# Reshaping a minibinder against an Asp23/Gls24 family protein

The target was an envelope stress response protein of the Asp23/Gls24 family from Eubacteriales, and the starting design was a 79-residue minibinder.

Target sequence: MEPKNNKATGSMKISEEVVATIVKSVLSEIEGVHSLATRPVAPSEMLMKNASLKPITIYLSADVAAIDICVNLCFGVKLKSIAEQIQQKVKDTVQDMTGIAVSKVNVFVAGAKPKEQA

Starting binder sequence: SDDTIRFPMSPESRREYLEGLDDLDEDEAREAAEEFFELALEGGDDPDELIELARRQKSEAGRRAGDVFAAYYERLNPQ

Here is the predicted structure of the unmutated complex.
């Protein structure tokens, strides 16, 4: 009988917060990403939190993650190209750092902003 | 499963993007407009509404984006 990789004592739990922190770090390193974004919501939706309006939402189930990311990009960048780079780099980095399989990364571009000197 | 890219821009954000095209040279503005509309269409936005939004922009680049998209859309859907 082979032991599993994850023993009860000594196993590291990976939380949605840890994954979100990793995602934020990745986004800060991608050229062309301006800022995290949220979509406008009706006040009643905000009170109930019926939709995921956080910039980064992690759905964890059975050591598999799906990740939704909402950003503003810089003007002048190729939007689809940067969004695809986000998807690939987030997927790779989260899997490498946590061992959690990432089934998908969805990117929502909420707008574009002018660069601030960089 | 399949990853997605969406443009859930508010009407205000869309206006801001189209007006920002004046900051690009003519070729860059055209490419940016075509990409913007293509992605919005993939996200299920109404092409007639997108064209009208662009054509109502105060900037010349924004209005020309509507004309560019209208021509592009007709090539995808020859009727």
């Amino acid at each position: 009988m082979e032991p599993k990789n994850n023993k009860a004592t000594g196993s590291m739990k990976i939380s949605e917060e840890v994954v979100a922190t990793i995602v934020k770090s990745v986004l800060s390193e991608i050229e062309g990403v301006h800022s995290l974004a949220t979509r406008p919501v009706a006040p009643s939706e905000m009170l109930m939190k019926n939709a995921s309006l956080k910039p980064i939402t992690i759905y964890l189930s059975a050591d598999v993650a799906a990740i939704d990311i909402c950003v503003n990009l810089c003007f002048g960048v190729k939007l689809k190209s940067i969004a695809e780079q986000i998807q690939q780099k987030v997927k790779d980095t989260v899997q490498d750092m946590t061992g959690i399989a990432v089934s998908k990364v969805n990117v929502f571009v909420a707008g574009a902003k002018p660069k601030e000197q960089a | 499963s399949d990853d997605t890219i969406r443009f859930p821009m508010s009407p205000e954000s869309r206006r801001e993007y189209l007006e920002g095209l004046d900051d690009l040279d003519e070729d860059e503005a055209r490419e940016a407009a075509e990409e913007f509309f293509e992605l919005a269409l993939e996200g299920g936005d109404d092409p007639d509404e997108l064209i009208e939004l662009a054509r109502r922009q105060k900037s010349e680049a924004g209005r020309r984006a509507g004309d560019v998209f209208a021509a592009y859309y007709e090539r995808l859907n020859p009727q």

The site on the target combined a strand running from K104 to V109, a helix bearing L79, K80, A83, Q87 and K91, and loops containing F75 to K78 and A110 to A112. The binder paired its own strand with the target's through backbone hydrogen bonds, while its first two helices covered the area around target F75 and L79.

All structures and binding effects described here were computed rather than measured. Each round tested a variant of the best design so far, called the incumbent.

## Round 1: P8→V

Binder P8, in the loop just after the strand, rested against target F108 and V109. Once P8→V was in the sequence, predicted affinity was higher, and the variant became the incumbent.

The valine touched target R39, F108 and A110 and formed a backbone hydrogen bond with V109, although binder I5 lost contact with target Q87. Proline has no amide hydrogen and restricts the backbone, so replacing it probably let the strands pair more fully.

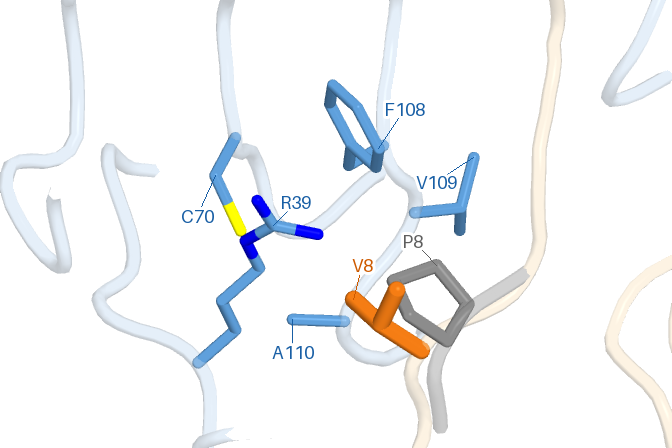
P8→V, with the old side chain in gray, the new one in orange, and target R39, C70, F108, V109 and A110 in blue. Each close-up shows one of several predicted models, with close polar atoms joined by dashes; a bond that most other predictions lack is treated as absent in the text.

## Round 2: L24→Y

L24, in a binder loop, lay against target F75. Swapped into the incumbent, L24→Y impaired modelled binding and was dropped.

The tyrosine still met target F75 but found no new partner, and binder Y17 lost contact with target L79. The larger ring may have disturbed the packing nearby.

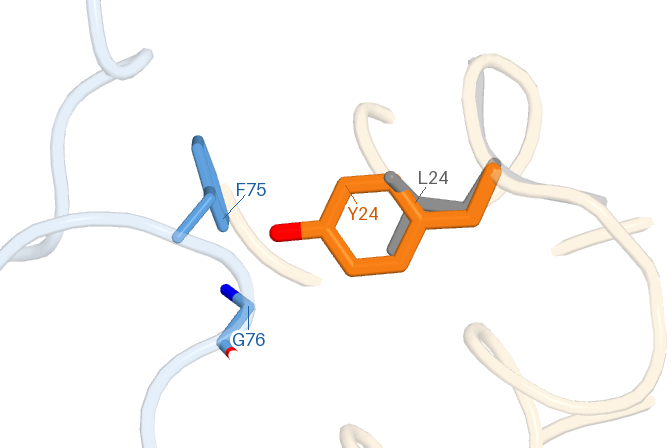
L24→Y near target F75 and G76, with the old binder laid onto the new pose.

## Round 3: I5→V

From the binder's strand, I5 reached K80 and A83 on the target helix. Adding I5→V was expected to leave binding about the same, so the incumbent kept its isoleucine.

The valine held only target A83, while binder D3 gained a contact with target V105. The extra carbon of isoleucine appeared to contribute little.

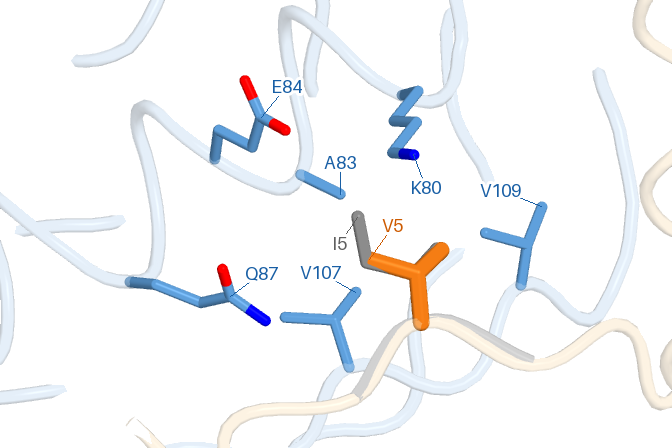
I5→V among target K80, A83, E84, Q87, V107 and V109.

## Round 4: E31→I

E31, in the binder's second helix, formed a salt bridge with target K78. Predicted engagement of the target by the E31→I variant persisted nearly unchanged, and the incumbent stayed.

The isoleucine made no lasting contact with the target. Exposed salt bridges often yield little net energy because water solvates both charges well, which may explain why this one was dispensable.

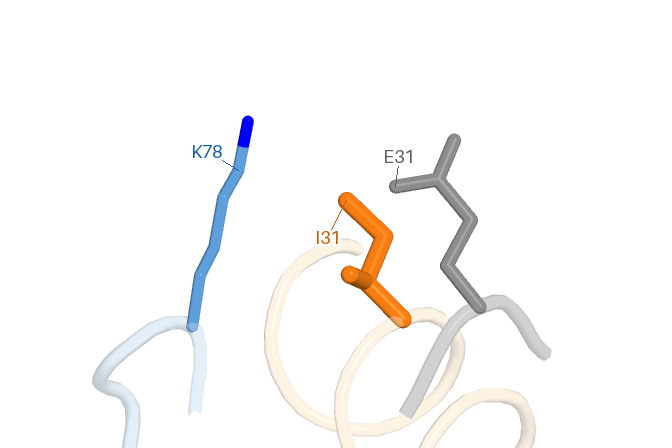
E31→I beside target K78.

## Round 5: F7→V/L21→V

F7, on the binder's strand, pressed against target L79 and V109, while L21 in the binder's first helix only grazed target F75. With F7→V/L21→V in the sequence, computed affinity was far lower, and neither substitution was kept.

The variant could not be placed on the target with confidence, leaving no contacts to interpret. Shrinking two hydrophobic side chains may have left gaps at the interface or inside the binder, but their effects could not be separated.

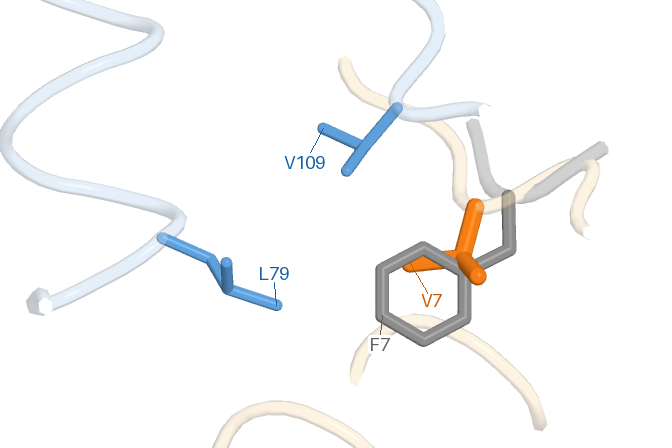
The F7→V substitution with target L79 and V109.

## Round 6: T4→V

Binder T4 paired its backbone with that of target V107 and also hydrogen-bonded to target Q87 and N106. Introduced into the incumbent, T4→V did not appreciably alter predicted binding and was not adopted.

The valine preserved the backbone bonds and replaced the side-chain hydrogen bond to target N106 with simple packing. Binder D3, I5 and L39 also gained contacts. This strand position seemed to work mainly through its backbone, which the similarly shaped valine presented equally well.

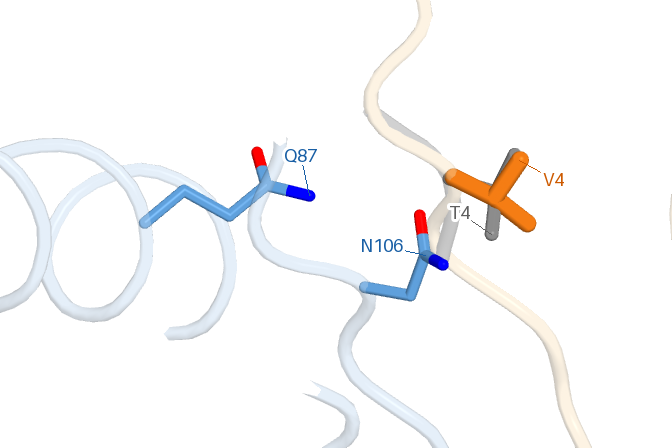
T4→V next to target Q87 and N106.

## Round 7: E38→W

E38, in the binder's second helix, had no consistent partner on the target. Adding E38→W was predicted to make binding weaker, so the glutamate remained.

The tryptophan found no stable partner either, and the contacts did not explain the loss. One possibility was that an exposed helix surface suited a charged residue better than a large aromatic one.

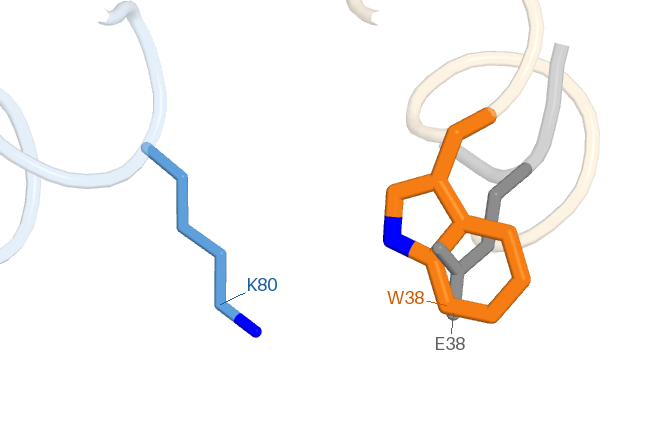
E38→W shown with target K80.

## Round 8: F7→I

Binder F7, still touching target L79 and V109, was now changed alone. Modelled engagement by the F7→I variant intensified, and it became the incumbent, carrying V8 with it.

The isoleucine contacted only target L79, but its surroundings shifted. Binder Y17 gained hydrogen bonds to the backbone of target V77 and L79, and binder E35 lost its bond to the latter. At target F75, binder E16 took over from Y17 and L24. A smaller aliphatic side chain may have let the surfaces settle together better than the rigid ring had.

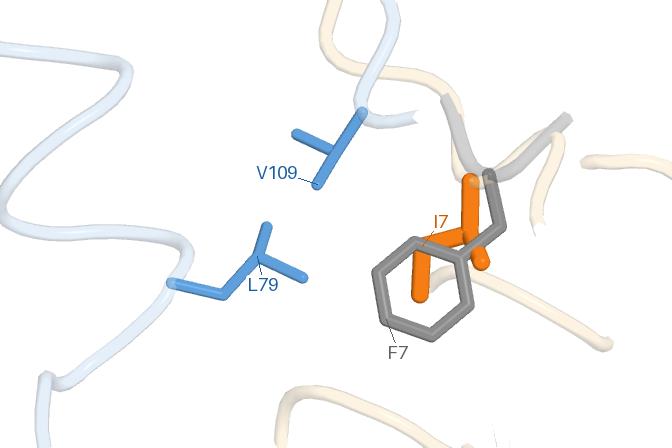
F7→I alongside target L79 and V109.

## Round 9: Y17→V

Y17, in the binder's first helix, lay against target L79 and A112 and hydrogen-bonded to the backbone of V77 and L79. Once Y17→V was in place, predicted affinity fell sharply, and the tyrosine was retained.

The valine merely brushed target F75, G111 and A112, and binder I7, E16 and E31 lost contacts too. Valine was probably too short to span the gap, and its branching near the backbone also tends to suit helices poorly.

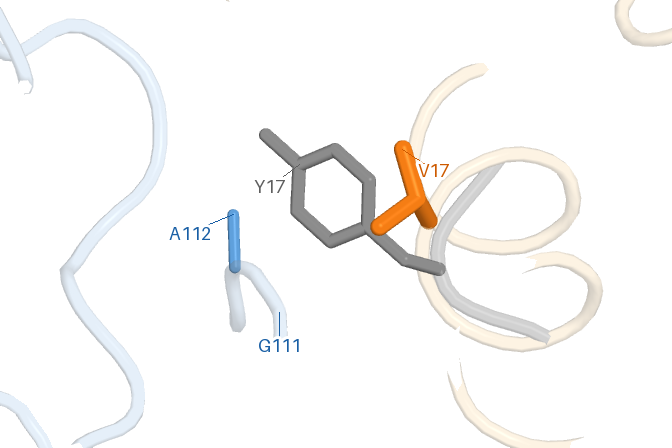
Y17→V near target G111 and A112, with the old binder superimposed on the new pose.

## Round 10: S13→D

S13, also in the binder's first helix, made only glancing contact with target A110 and G111. Swapped into the incumbent, S13→D left computed binding much as it was and was not carried forward.

The aspartate just reached target A110. Other contacts were exchanged, with binder I7 moving from target L79 to V109 and binder Y17 replacing E16 at target F75. The position appeared peripheral enough to accept a charge.

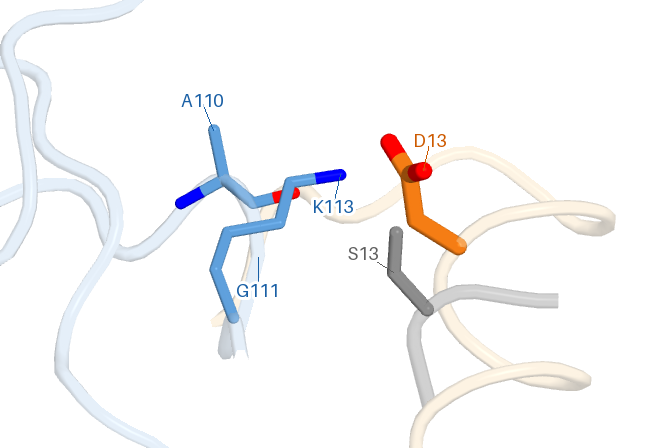
S13→D with target A110, G111 and K113.

## Round 11: M9→W

M9, in the loop after the binder's strand, lay along target V109, A110 and G111 and shared a backbone hydrogen bond with V109. Adding M9→W was expected to make binding far weaker, and the incumbent stood.

The tryptophan kept those neighbours and also reached target L79. However, binder I7 lost that same leucine, and binder Y17 lost its hydrogen bond to target V77. The bulky ring may have crowded its neighbours, so that touching more of the target brought no benefit.

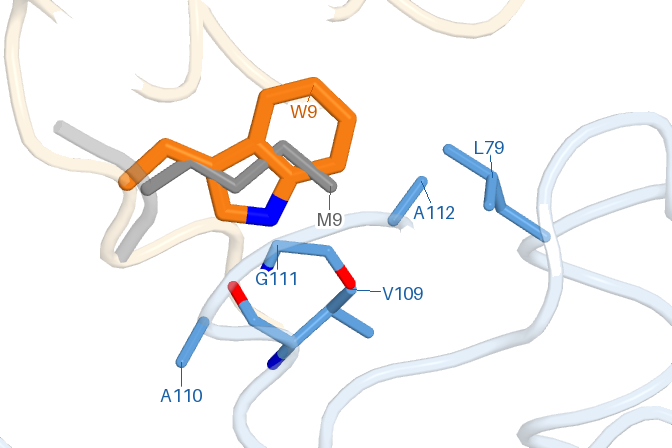
M9→W amid target L79, V109, A110, G111 and A112.

## Round 12: Y17→M

Binder Y17 still contacted target L79 and A112 and bonded to the backbone of V77 and L79. Predicted engagement by the Y17→M variant waned greatly, and it was set aside.

The methionine retained only target A112. Binder I7 slid from target L79 to V109, and binder A32 lost target K78, although binder I5 and E35 gained contacts. A long, flexible hydrophobic chain apparently could not replace a broad, flat ring.

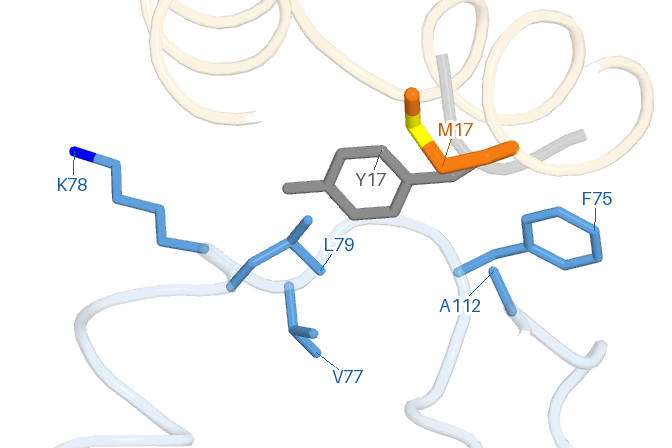
Y17→M with target F75, V77, K78, L79 and A112.

## Round 13: D3→K

D3, just before the binder's strand, formed a salt bridge with target K91, hydrogen-bonded to the backbone of V105, and touched Q87, K104 and V105. Once D3→K was in the sequence, modelled affinity was far lower, so the aspartate stayed.

The lysine kept only the contact with target Q87 and put a positive charge near K91. Turning attraction into repulsion, together with losing the bond to the target backbone, was the likely cause. Binder T4 also lost its side-chain hydrogen bond to target N106.

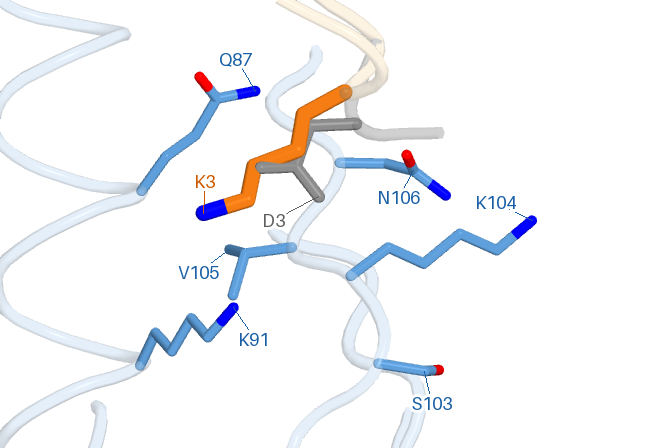
D3→K near target Q87, K91 and S103 to N106.

## Round 14: D2→N/G20→N

D2, near the binder's amino terminus, skimmed target K104 and N106, while G20 in its first helix scarcely reached target F75 and G76. Swapped in together, D2→N/G20→N boosted predicted binding, and both entered the incumbent.

Binder N2 remained marginal, but N20 settled against target F75, joined by binder Y17 and L24 as E16 withdrew. Binder I5 regained target Q87, while I7 lost target L79 and Y17 lost its bond to target V77. Fuller coverage of F75 was a plausible reason, but neither substitution was tested alone, and removing the charge at binder position 2 may also have mattered.

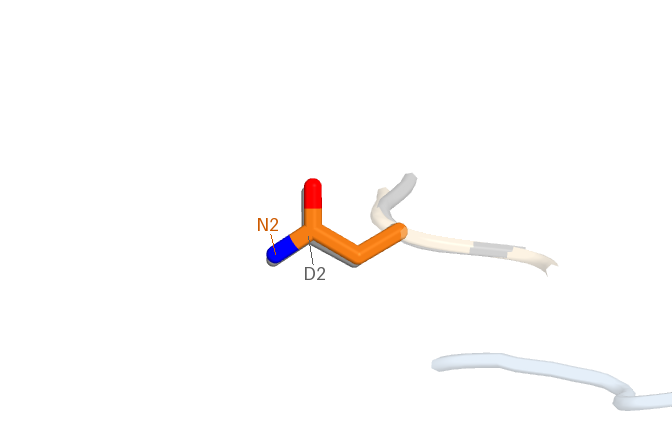
The D2→N substitution, with no target residue close enough to be drawn.

## Round 15: Y17→F

In this incumbent, binder Y17 nestled against target F75, L79 and A112. Adding Y17→F was predicted to make little difference to binding, and the tyrosine was kept.

The phenylalanine held target F75 and A112 but not L79, and binder L21 gained contact with target F75. In this background the hydroxyl seemed dispensable as long as the ring remained.

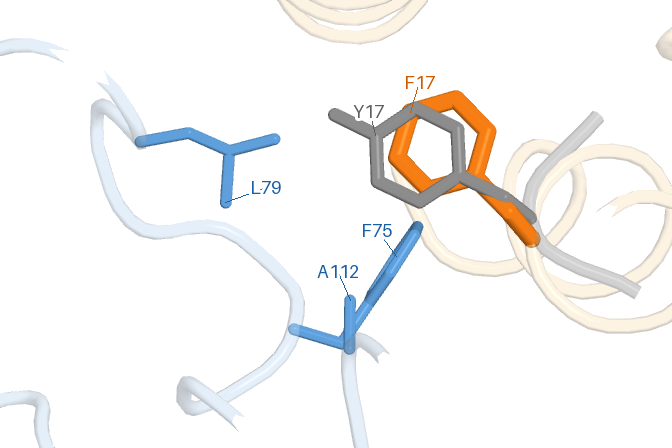
Y17→F beside target F75, L79 and A112.

## Round 16: I7→L

I7, on the binder's strand, now leaned on target V109. Computed engagement by the I7→L variant persisted at about the same level, leaving the incumbent in place.

The leucine made the same contact. The position appeared to favor an aliphatic side chain of this size, wherever it branched.

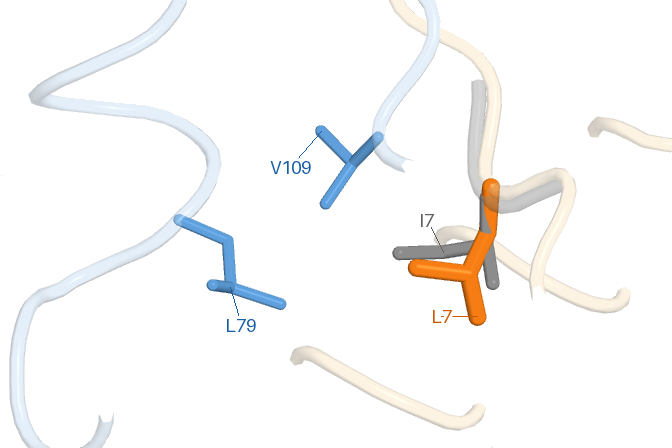
I7→L near target L79 and V109.

## Round 17: M9→I

The binder's loop residue M9 lay over target A110 and G111. With M9→I in the sequence, predicted affinity dropped steeply, and the methionine stayed.

The isoleucine reached only target A110, which binder V8 no longer touched. Since tryptophan had also fared badly, this spot probably needed a slender, flexible chain that could follow the target loop.

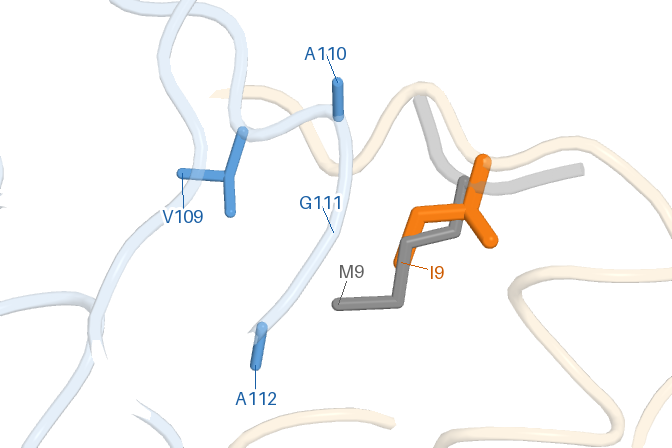
M9→I along target V109, A110, G111 and A112.

## Round 18: Y17→L

Binder Y17, in contact with target F75, L79 and A112, was replaced by leucine. Placed in the incumbent, Y17→L severely impaired modelled binding and was rejected.

The leucine touched target F75 and A112, just as phenylalanine had, so its partners alone did not explain the difference. Elsewhere, binder D3 lost target K104, while binder L24 and E35 gained contacts. Taken with valine and methionine, the result suggested that aromatic shape mattered beyond hydrophobicity.

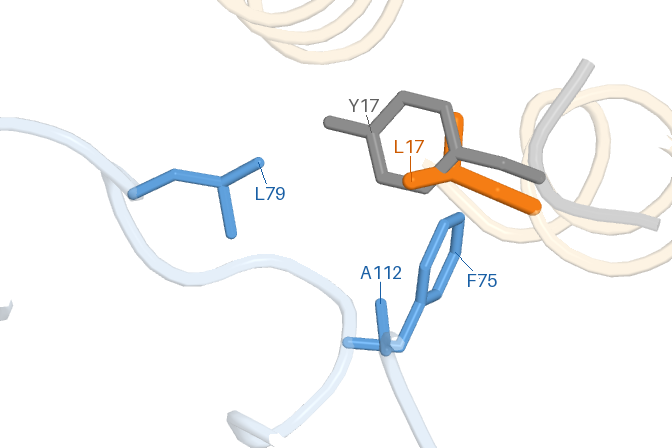
Y17→L with target F75, L79 and A112.

## The resulting design

The best design was the incumbent from round 14, carrying D2→N/F7→I/P8→V/G20→N. It was predicted to bind far better than the starting design, and its interface was modelled with confidence.

Final binder sequence: SNDTIRIVMSPESRREYLENLDDLDEDEAREAAEEFFELALEGGDDPDELIELARRQKSEAGRRAGDVFAAYYERLNPQ

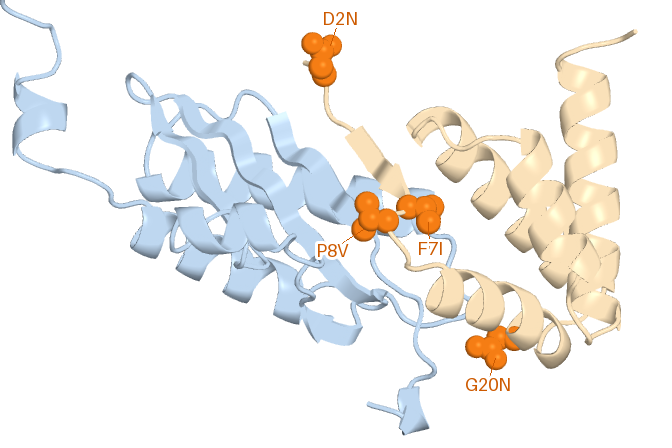
The whole final complex, with the target in pale blue, the binder in pale orange, and side chains that differ from the start as orange spheres.

## What this target wants from a binder

The predictions favored an interface built on backbone pairing, with binder positions 4, 6 and 8 bonded to target V107 and V109. Valine served better than proline at position 8, while position 4 accepted threonine or valine and position 5 isoleucine or valine. At position 7, near target L79 and V109, isoleucine outperformed phenylalanine, and leucine matched isoleucine.

Around that strand, they favored aspartate at binder position 3 opposite target K91, a flexible methionine at position 9 over target A110 and G111, and an aromatic ring at position 17 against target F75 and A112. Asparagines at binder positions 2 and 20 helped as a pair. Binder E35 and L39 also contacted target L79 but were never varied, whereas positions 13 and 31 each tolerated the one substitution tried.

The predictions argued against a positive charge facing target K91, aliphatic residues at binder position 17, bulky or branched ones at 9, and valines at 7 and 21 together. Added aromatic bulk was also best avoided, since tyrosine at 24 and tryptophan at 9 or 38 each weakened predicted binding.